# Designing a minibinder against a DNA-binding protein

The target is a DNA-binding protein.

Target sequence: MATQAFDRTPQAPAESPDNKPYFDGCREGKLILGKCKDTGKVFHYPRHVSPFTLSNNVEFVEAKGTGEIYSWSVARGKEPFCVAYVKLDEGPIMLTNIIECDLDALACGQKVKVKFRATEGDGAPVPMFVLA

Starting binder sequence: GFSKDELEDLFIGLQQAIIYAEQNEGSYDEEDLRRMHRGLLSVLRLMYEAGFKDPEHQFLPFDLQ

Here is the predicted structure of the unmutated complex.
Amino acid sequence: MATQAFDRTPQAPAESPDNKPYFDGCREGKLILGKCKDTGKVFHYPRHVSPFTLSNNVEFVEAKGTGEIYSWSVARGKEPFCVAYVKLDEGPIMLTNIIECDLDALACGQKVKVKFRATEGDGAPVPMFVLA
Amino acid sequence: GFSKDELEDLFIGLQQAIIYAEQNEGSYDEEDLRRMHRGLLSVLRLMYEAGFKDPEHQFLPFDLQ
């Protein structure tokens, strides 16, 4: 094992009425996506307006929580960590962290699954990804 | 190194390029799209290493700090 990802408690996320469906899902261990009902396309983050049509004809759906590493970068230092884009099985590419891993063994195409991390205080947990 | 303003400009520009590419499927090949994503990750890493913060989420997602 060369460089293990550092395990730190994330800060509480910035919750608001607009992102409530997302963080309600996080508290239930669910990764919520938006779905544009006009185009059938799924998007991350869930929003009440479709990024494809600018209409409010959207619904919220639960993701499988699985995908693959699309791209990644490692911040080296005393507390090394990975920031990554994960391509979800549903199609959206989301910005997140890869945790609980050897940072020198990461590669595009590796399978990952969501793991929700508790945050500071009473904040919502946030989705991060582990190798599957 | 890069200033905070320069990194923010790069982040916003790459983010807009990614949005445009995703909305115009078929106009960019997969490698170009992956390259854009790698670029944005590099900017985020540089921001972190420089100690720059976005506590008001002006350009970073609300579940990242």
């Amino acid at each position: 094992m060369a460089t293990q990802a550092f395990d730190r408690t994330p800060q509480a996320p910035a919750e608001s009425p607009d992102n409530k469906p997302y963080f309600d899902g996080c508290r239930e261990g669910k990764l919520i996506l938006g779905k544009c009902k006009d185009t059938g396309k799924v998007f991350h983050y869930p929003r009440h307006v479709s990024p494809f049509t600018l209409s409010n004809n959207v619904e919220f759906v639960e993701a499988k929580g699985t995908g693959e590493i699309y791209s990644w970068s490692v911040a080296r230092g005393k507390e090394p960590f990975c920031v990554a884009y994960v391509k979800l099985d549903e199609g959206p590419i989301m910005l997140t962290n890869i945790i609980e891993c050897d940072l020198d063994a990461l590669a595009c195409g590796q399978k990952v699954k969501v793991k929700f991390r508790a945050t500071e205080g009473d904040g919502a947990p946030v989705p991060m990804f582990v190798l599957a | 190194g890069f200033s905070k303003d320069e990194l923010e400009d790069l982040f916003i520009g790459l983010q807009q390029a990614i949005i445009y590419a995703e909305q115009n499927e078929g106009s960019y090949d997969e490698e170009d799209l992956r390259r854009m994503h790698r670029g944005l990750l590099s900017v985020l890493r540089l921001m972190y290493e420089a100690g720059f913060k976005d506590p008001e989420h002006q350009f970073l997602p609300f579940d990242l700090q």

Nothing here has been measured: every structure and every effect on binding is a model's prediction.

## The binder's tail loop and neighbouring helices

Take the starting binder as the reference, and change E to V at position 56 and L to M at position 60. Gain, loss, or wash?

Prediction: A large gain, and this mutant becomes the reference. Neither old residue holds a steady contact, whereas V56 rests against target L95 and M60 against target F23 and Y45, probably burying nonpolar surface. The binder also shifts, bringing its first helix onto the target, where binder Q15 hydrogen-bonds to target Y45.

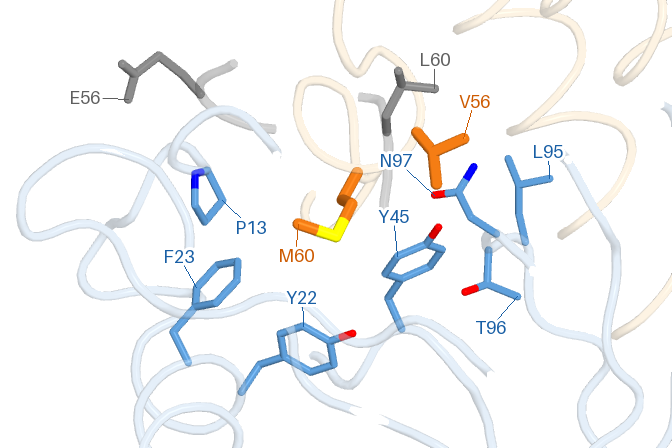
E56V and L60M near target F23, Y45 and L95, with the old binder overlaid on the new pose (old side chains gray, new orange, target residues blue). Dashes in these pictures mark polar contacts in a single prediction; the text follows the consensus of the predictions, so the two can differ.

Would I to R at position 18, with Q to N at position 23, help or hurt?

Prediction: Hurt. Binder R18 gains a hydrogen bond to target Y85, which I18 only grazes. But Q23 reaches target P51 and F52, and the shorter N23 keeps only P51. Either mutation could be responsible.

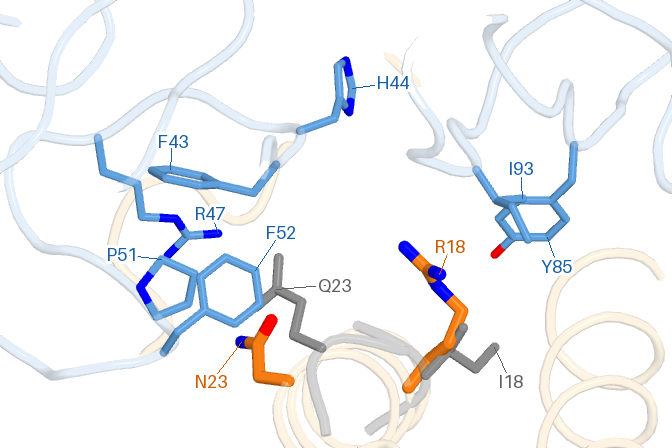
I18R and Q23N near target P51, F52 and Y85.

Claim: K to L at position 53 plus D to I at position 54 makes a better binder. Agree or disagree?

Prediction: Disagree; expected binding is far worse. Binder position 53 loses its backbone hydrogen bond to target R8, and position 54 leaves target P10 for F81. Two greasy side chains may draw the loop away from the target's N-terminal stretch.

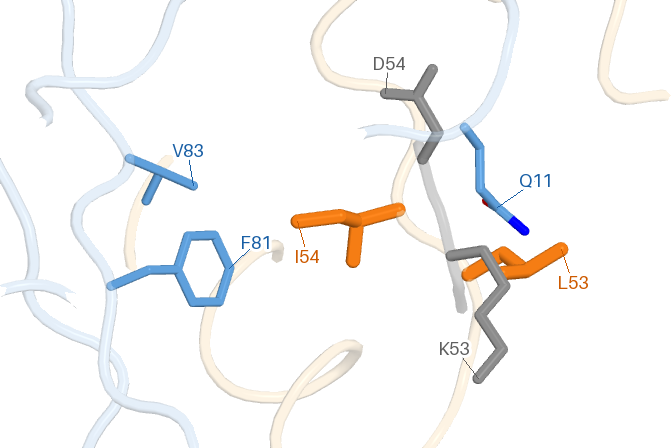
K53L and D54I near target Q11, F81 and V83, with the old binder overlaid on the new pose.

How does a mutant with Q to Y at position 58 compare with the reference?

Prediction: Its modelled binding is weaker. Binder Q58 hydrogen-bonds to the backbone of target A12. Tyrosine lies against target Q11 instead, apparently a poor trade for the amide's bond.

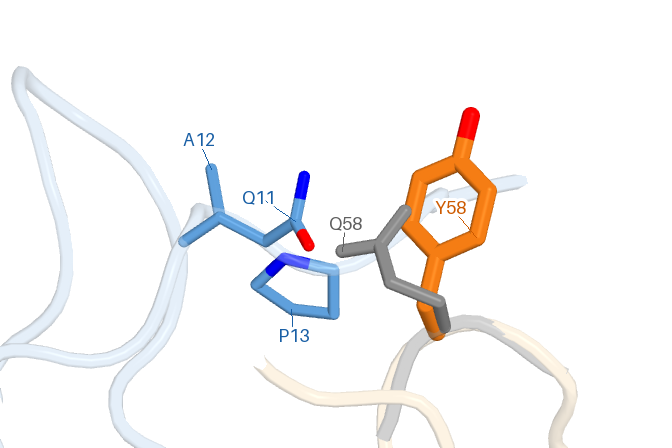
Q58Y beside target Q11, A12 and P13.

Does Q to H at position 23, with Y to W at position 48, favour or disfavour binding?

Prediction: The pair disfavours it. Binder H23 keeps target P51 and F52 and adds F43, while W48 keeps target A75 and F81 but exchanges V83 for R76. The larger ring may sit less well, though the two effects cannot be separated.

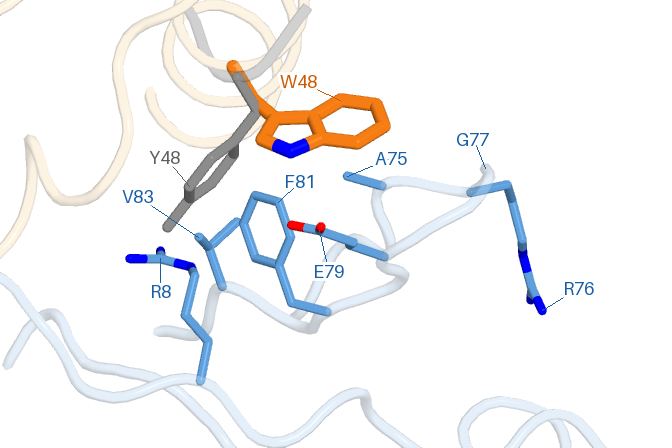
Y48W near target A75, R76, F81 and V83.

You need a binder at least as good as the reference. Does Y to M at position 48 clear that bar?

Prediction: No, it falls short. Binder Y48 spans target A75, F81 and V83, while methionine reaches only F81. This patch seems to suit a ring of tyrosine's size.

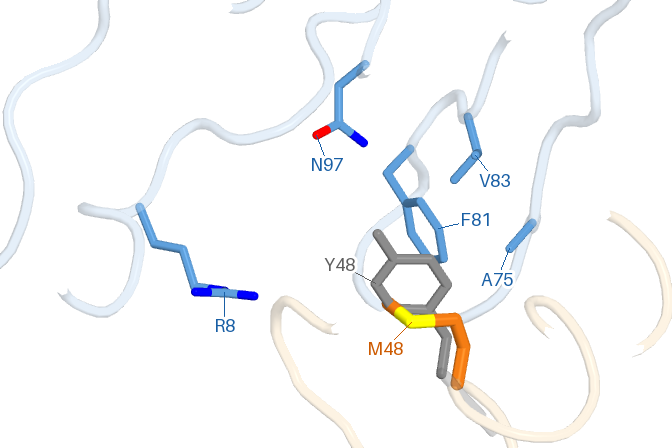
Y48M near target A75, F81 and V83.

A quick check on M back to L at position 60: gain, loss, or wash?

Prediction: Loss. Both side chains meet target F23 and Y45, so the contacts alone do not explain it. Flexible, unbranched methionine may fit these rings more closely.

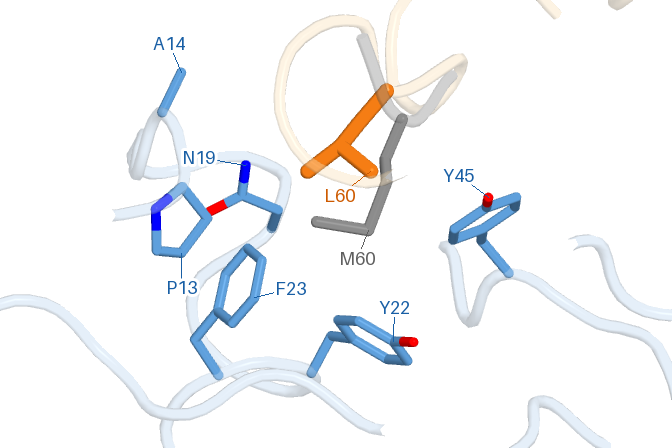
M60L near target Y22, F23 and Y45.

Would Q to L at position 58 and F to Y at position 62 help or hurt the interaction?

Prediction: Hurt. Leucine's side chain cannot hydrogen-bond to target A12. Binder Y62 also leaves the target's aromatic Y22, F23 and Y45 for charged D18 and R47, perhaps because its hydroxyl prefers polar surroundings.

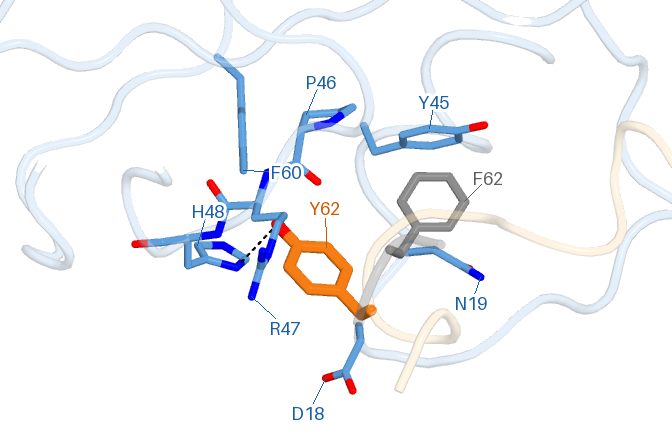
F62Y near target D18, N19, P46 and R47.

Claim: E to K at position 22 with Q to R at position 58 beats the reference. Do you agree?

Prediction: Disagree; computed binding is much weaker. Binder position 22 only brushes target I93 either way, while R58 loses the bond to target A12. The pose moves too, separating binder Q23 from target P51, so the cost may extend beyond the mutated sites.

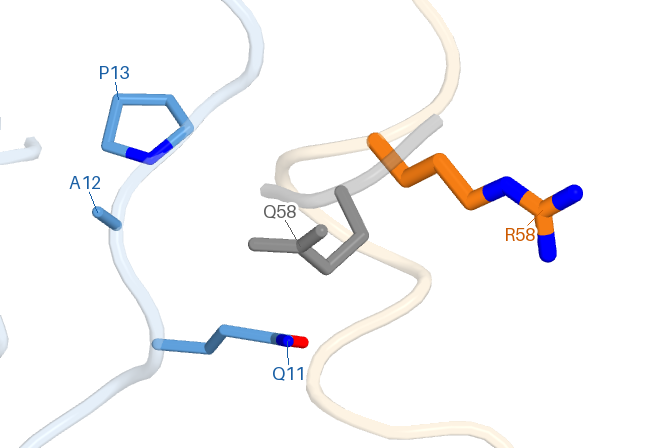
Q58R beside target Q11, A12 and P13.

## The second helix on the target's strands

How does the binder fare with R to L at position 45?

Prediction: It is expected to bind more tightly, and becomes the reference. Leucine keeps the contact with target A75 but gives up arginine's hydrogen bond to target S73. No new contact explains the gain; possibly a neutral side chain is cheaper to bury here.

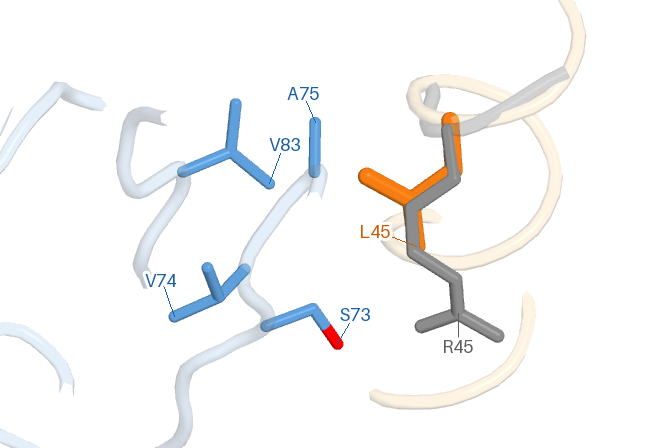
R45L near target S73 and A75.

Is L to F at position 41 favourable or unfavourable for binding?

Prediction: Favourable, and F41 is carried forward. Both residues touch target S71, W72, S73, V83, A84 and Y85, but the broad ring probably covers them more fully. Binder E22 also gains a hydrogen bond to the backbone of target I93.

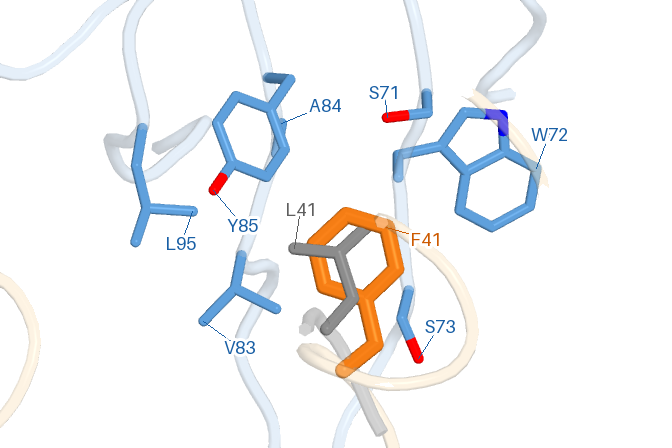
L41F near target S71, W72, S73, V83, A84 and Y85.

Is a mutant with L to S at position 40 at least as good as the reference?

Prediction: Yes, it roughly matches it, though the reference keeps L40. Serine loses leucine's contact with target L95 but stays against target Y85 and adds a hydrogen bond to it, which may compensate.

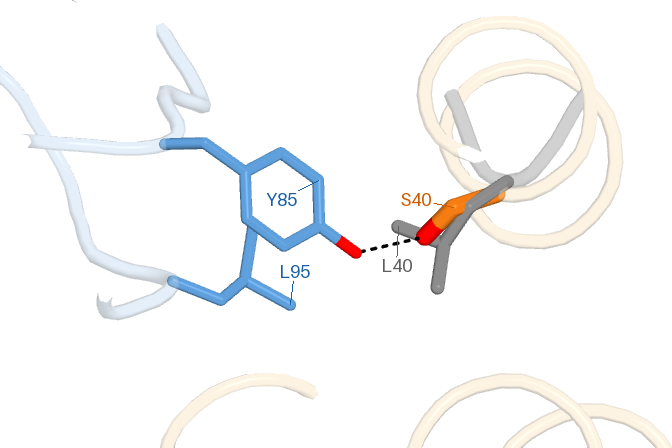
L40S beside target Y85 and L95.

## Around the target's N-terminal loop and Y70

Try H to W at position 57 with Q to N at position 65. Gain, loss, or wash?

Prediction: Gain, and both mutations join the reference. Binder W57 retains histidine's contacts with target N97, V126 and M128, adds P13, T96 and P127, and forms a backbone hydrogen bond with target A14. Position 65 has no lasting contact either way, so the large indole is the likelier cause, although it is not tested alone.

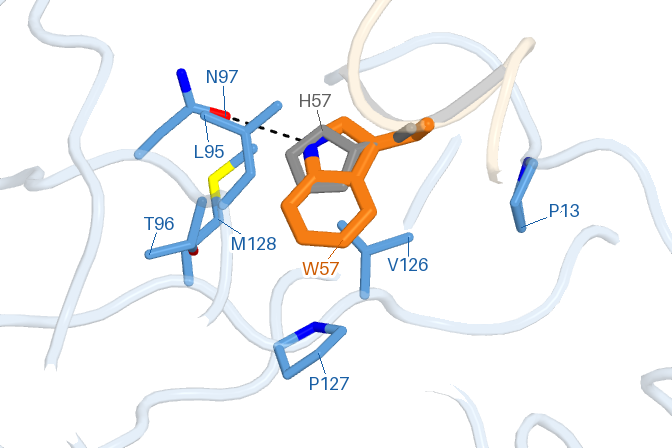
H57W among target P13, T96, N97, V126, P127 and M128.

Would D to T at position 54 help or hurt?

Prediction: Hurt, and badly. In this reference, binder D54 forms a salt bridge with target R8. Threonine still touches target P10 and bonds to the backbone of target Q11, but has no charge to pair with arginine, a likely reason for the drop.

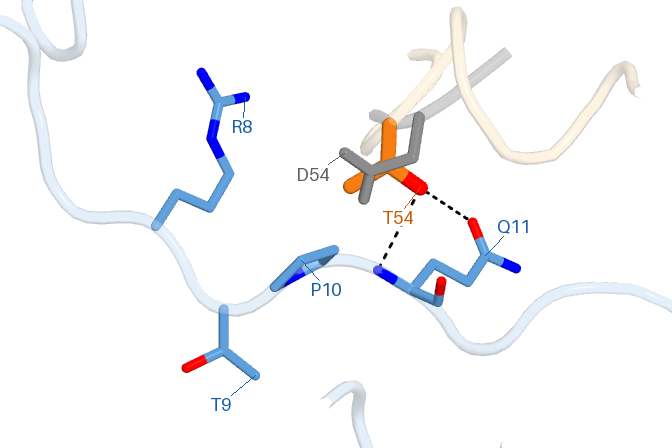
D54T beside target R8, P10 and Q11.

Claim: E to Y at position 30 plus R to W at position 34 improves binding. Agree or disagree?

Prediction: Disagree; modelled binding is far worse. Binder R34 lies against target Y70 and hydrogen-bonds to its backbone; tryptophan loses both interactions and meets target S71 instead. Binder Y30 finds no steady partner, where E30 skims target Y70.

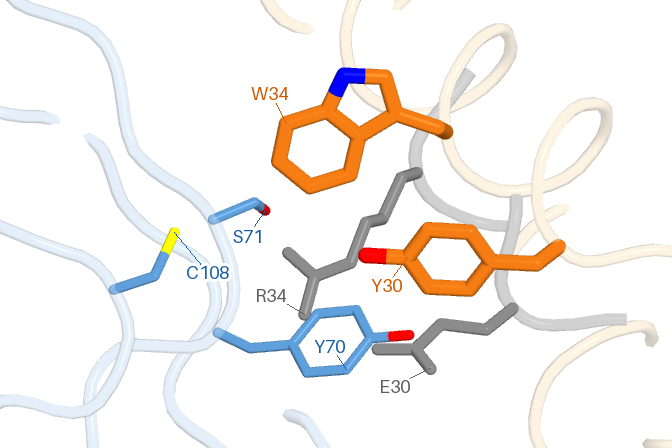
E30Y and R34W near target Y70, S71 and C108.

What happens to binding with K to Q at position 53 and Q to M at position 58?

Prediction: It is computed to be much weaker. Binder Q53 loses the backbone hydrogen bond to target R8, and M58 the bond to target A12. Binder W57 also loses its bond to target A14, suggesting that these loop contacts support one another.

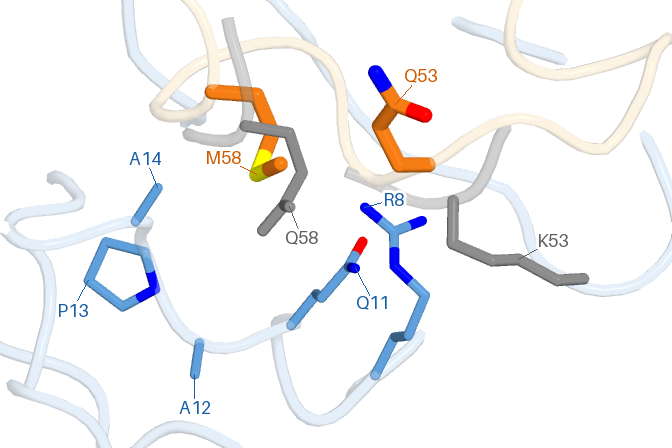
K53Q and Q58M near target R8, Q11, A12 and A14.

Does I to L at position 19, with H to V at position 37, favour or disfavour binding?

Prediction: Neither, so the reference stands. Binder L19 touches target Y45 as isoleucine does. Binder V37 keeps target Y85 but loses Y70 and a hydrogen bond to S71. New contacts, including binder L44 with target L95, may offset this.

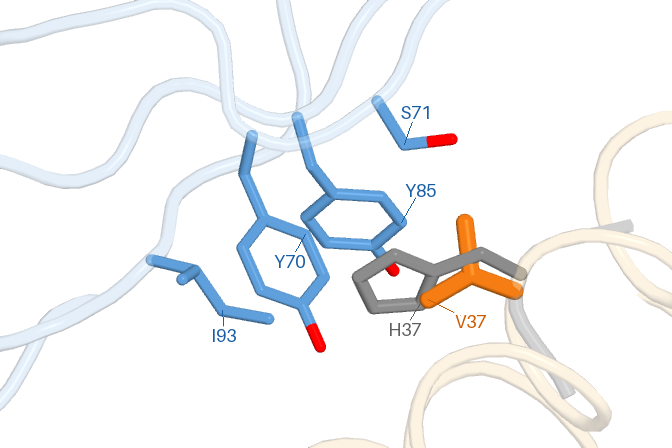
H37V near target Y70, S71 and Y85.

With R to I at position 34 and W to V at position 57, does the binder still measure up to the reference?

Prediction: No, it falls far short. Binder I34 loses hold of target Y70. Of tryptophan's target partners, the small V57 keeps only P13 and V126, with neither hydrogen bond. The pose shifts, plausibly because two anchors weaken together.

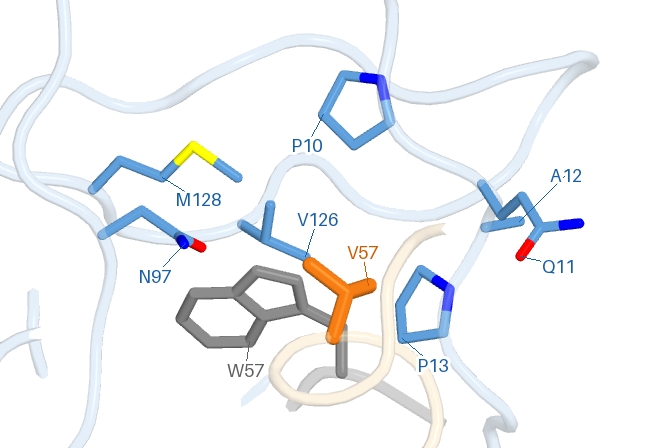
W57V near target P13, N97, V126 and M128.

## The interface as a whole

The best design carries L41F, R45L, E56V, H57W, L60M and Q65N, and is predicted to bind far better than the starting binder.

Final sequence: GFSKDELEDLFIGLQQAIIYAEQNEGSYDEEDLRRMHRGLFSVLLLMYEAGFKDPVWQFMPFDLN

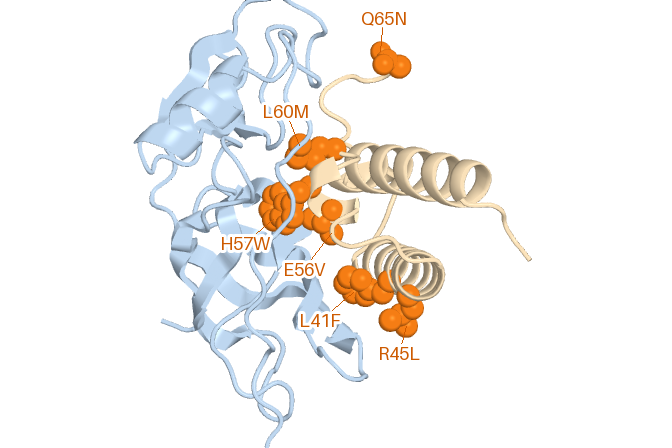
The final complex, with the target pale blue, the binder pale orange and side chains that differ from the start as orange spheres.

On the binder's second helix, the predictions favour F41, L45 and Y48, aromatic or nonpolar residues covering the target's strands. In the binder's tail, they favour methionine at 60 against target F23 and Y45. They also support valine at 56, tryptophan at 57 and phenylalanine at 62, though only through paired mutations.

The predictions favour keeping several polar anchors as well: binder D54 for its salt bridge to target R8, binder Q58 for the backbone of target A12 and, on paired evidence, binder K53 and R34. Binder positions 19, 37 and 40 appear more tolerant. The changes to avoid are removing the charge at 54, replacing the amide at 58, losing the ring at 48, and adding hydrophobic bulk at the expense of hydrogen bonds to the target's backbone.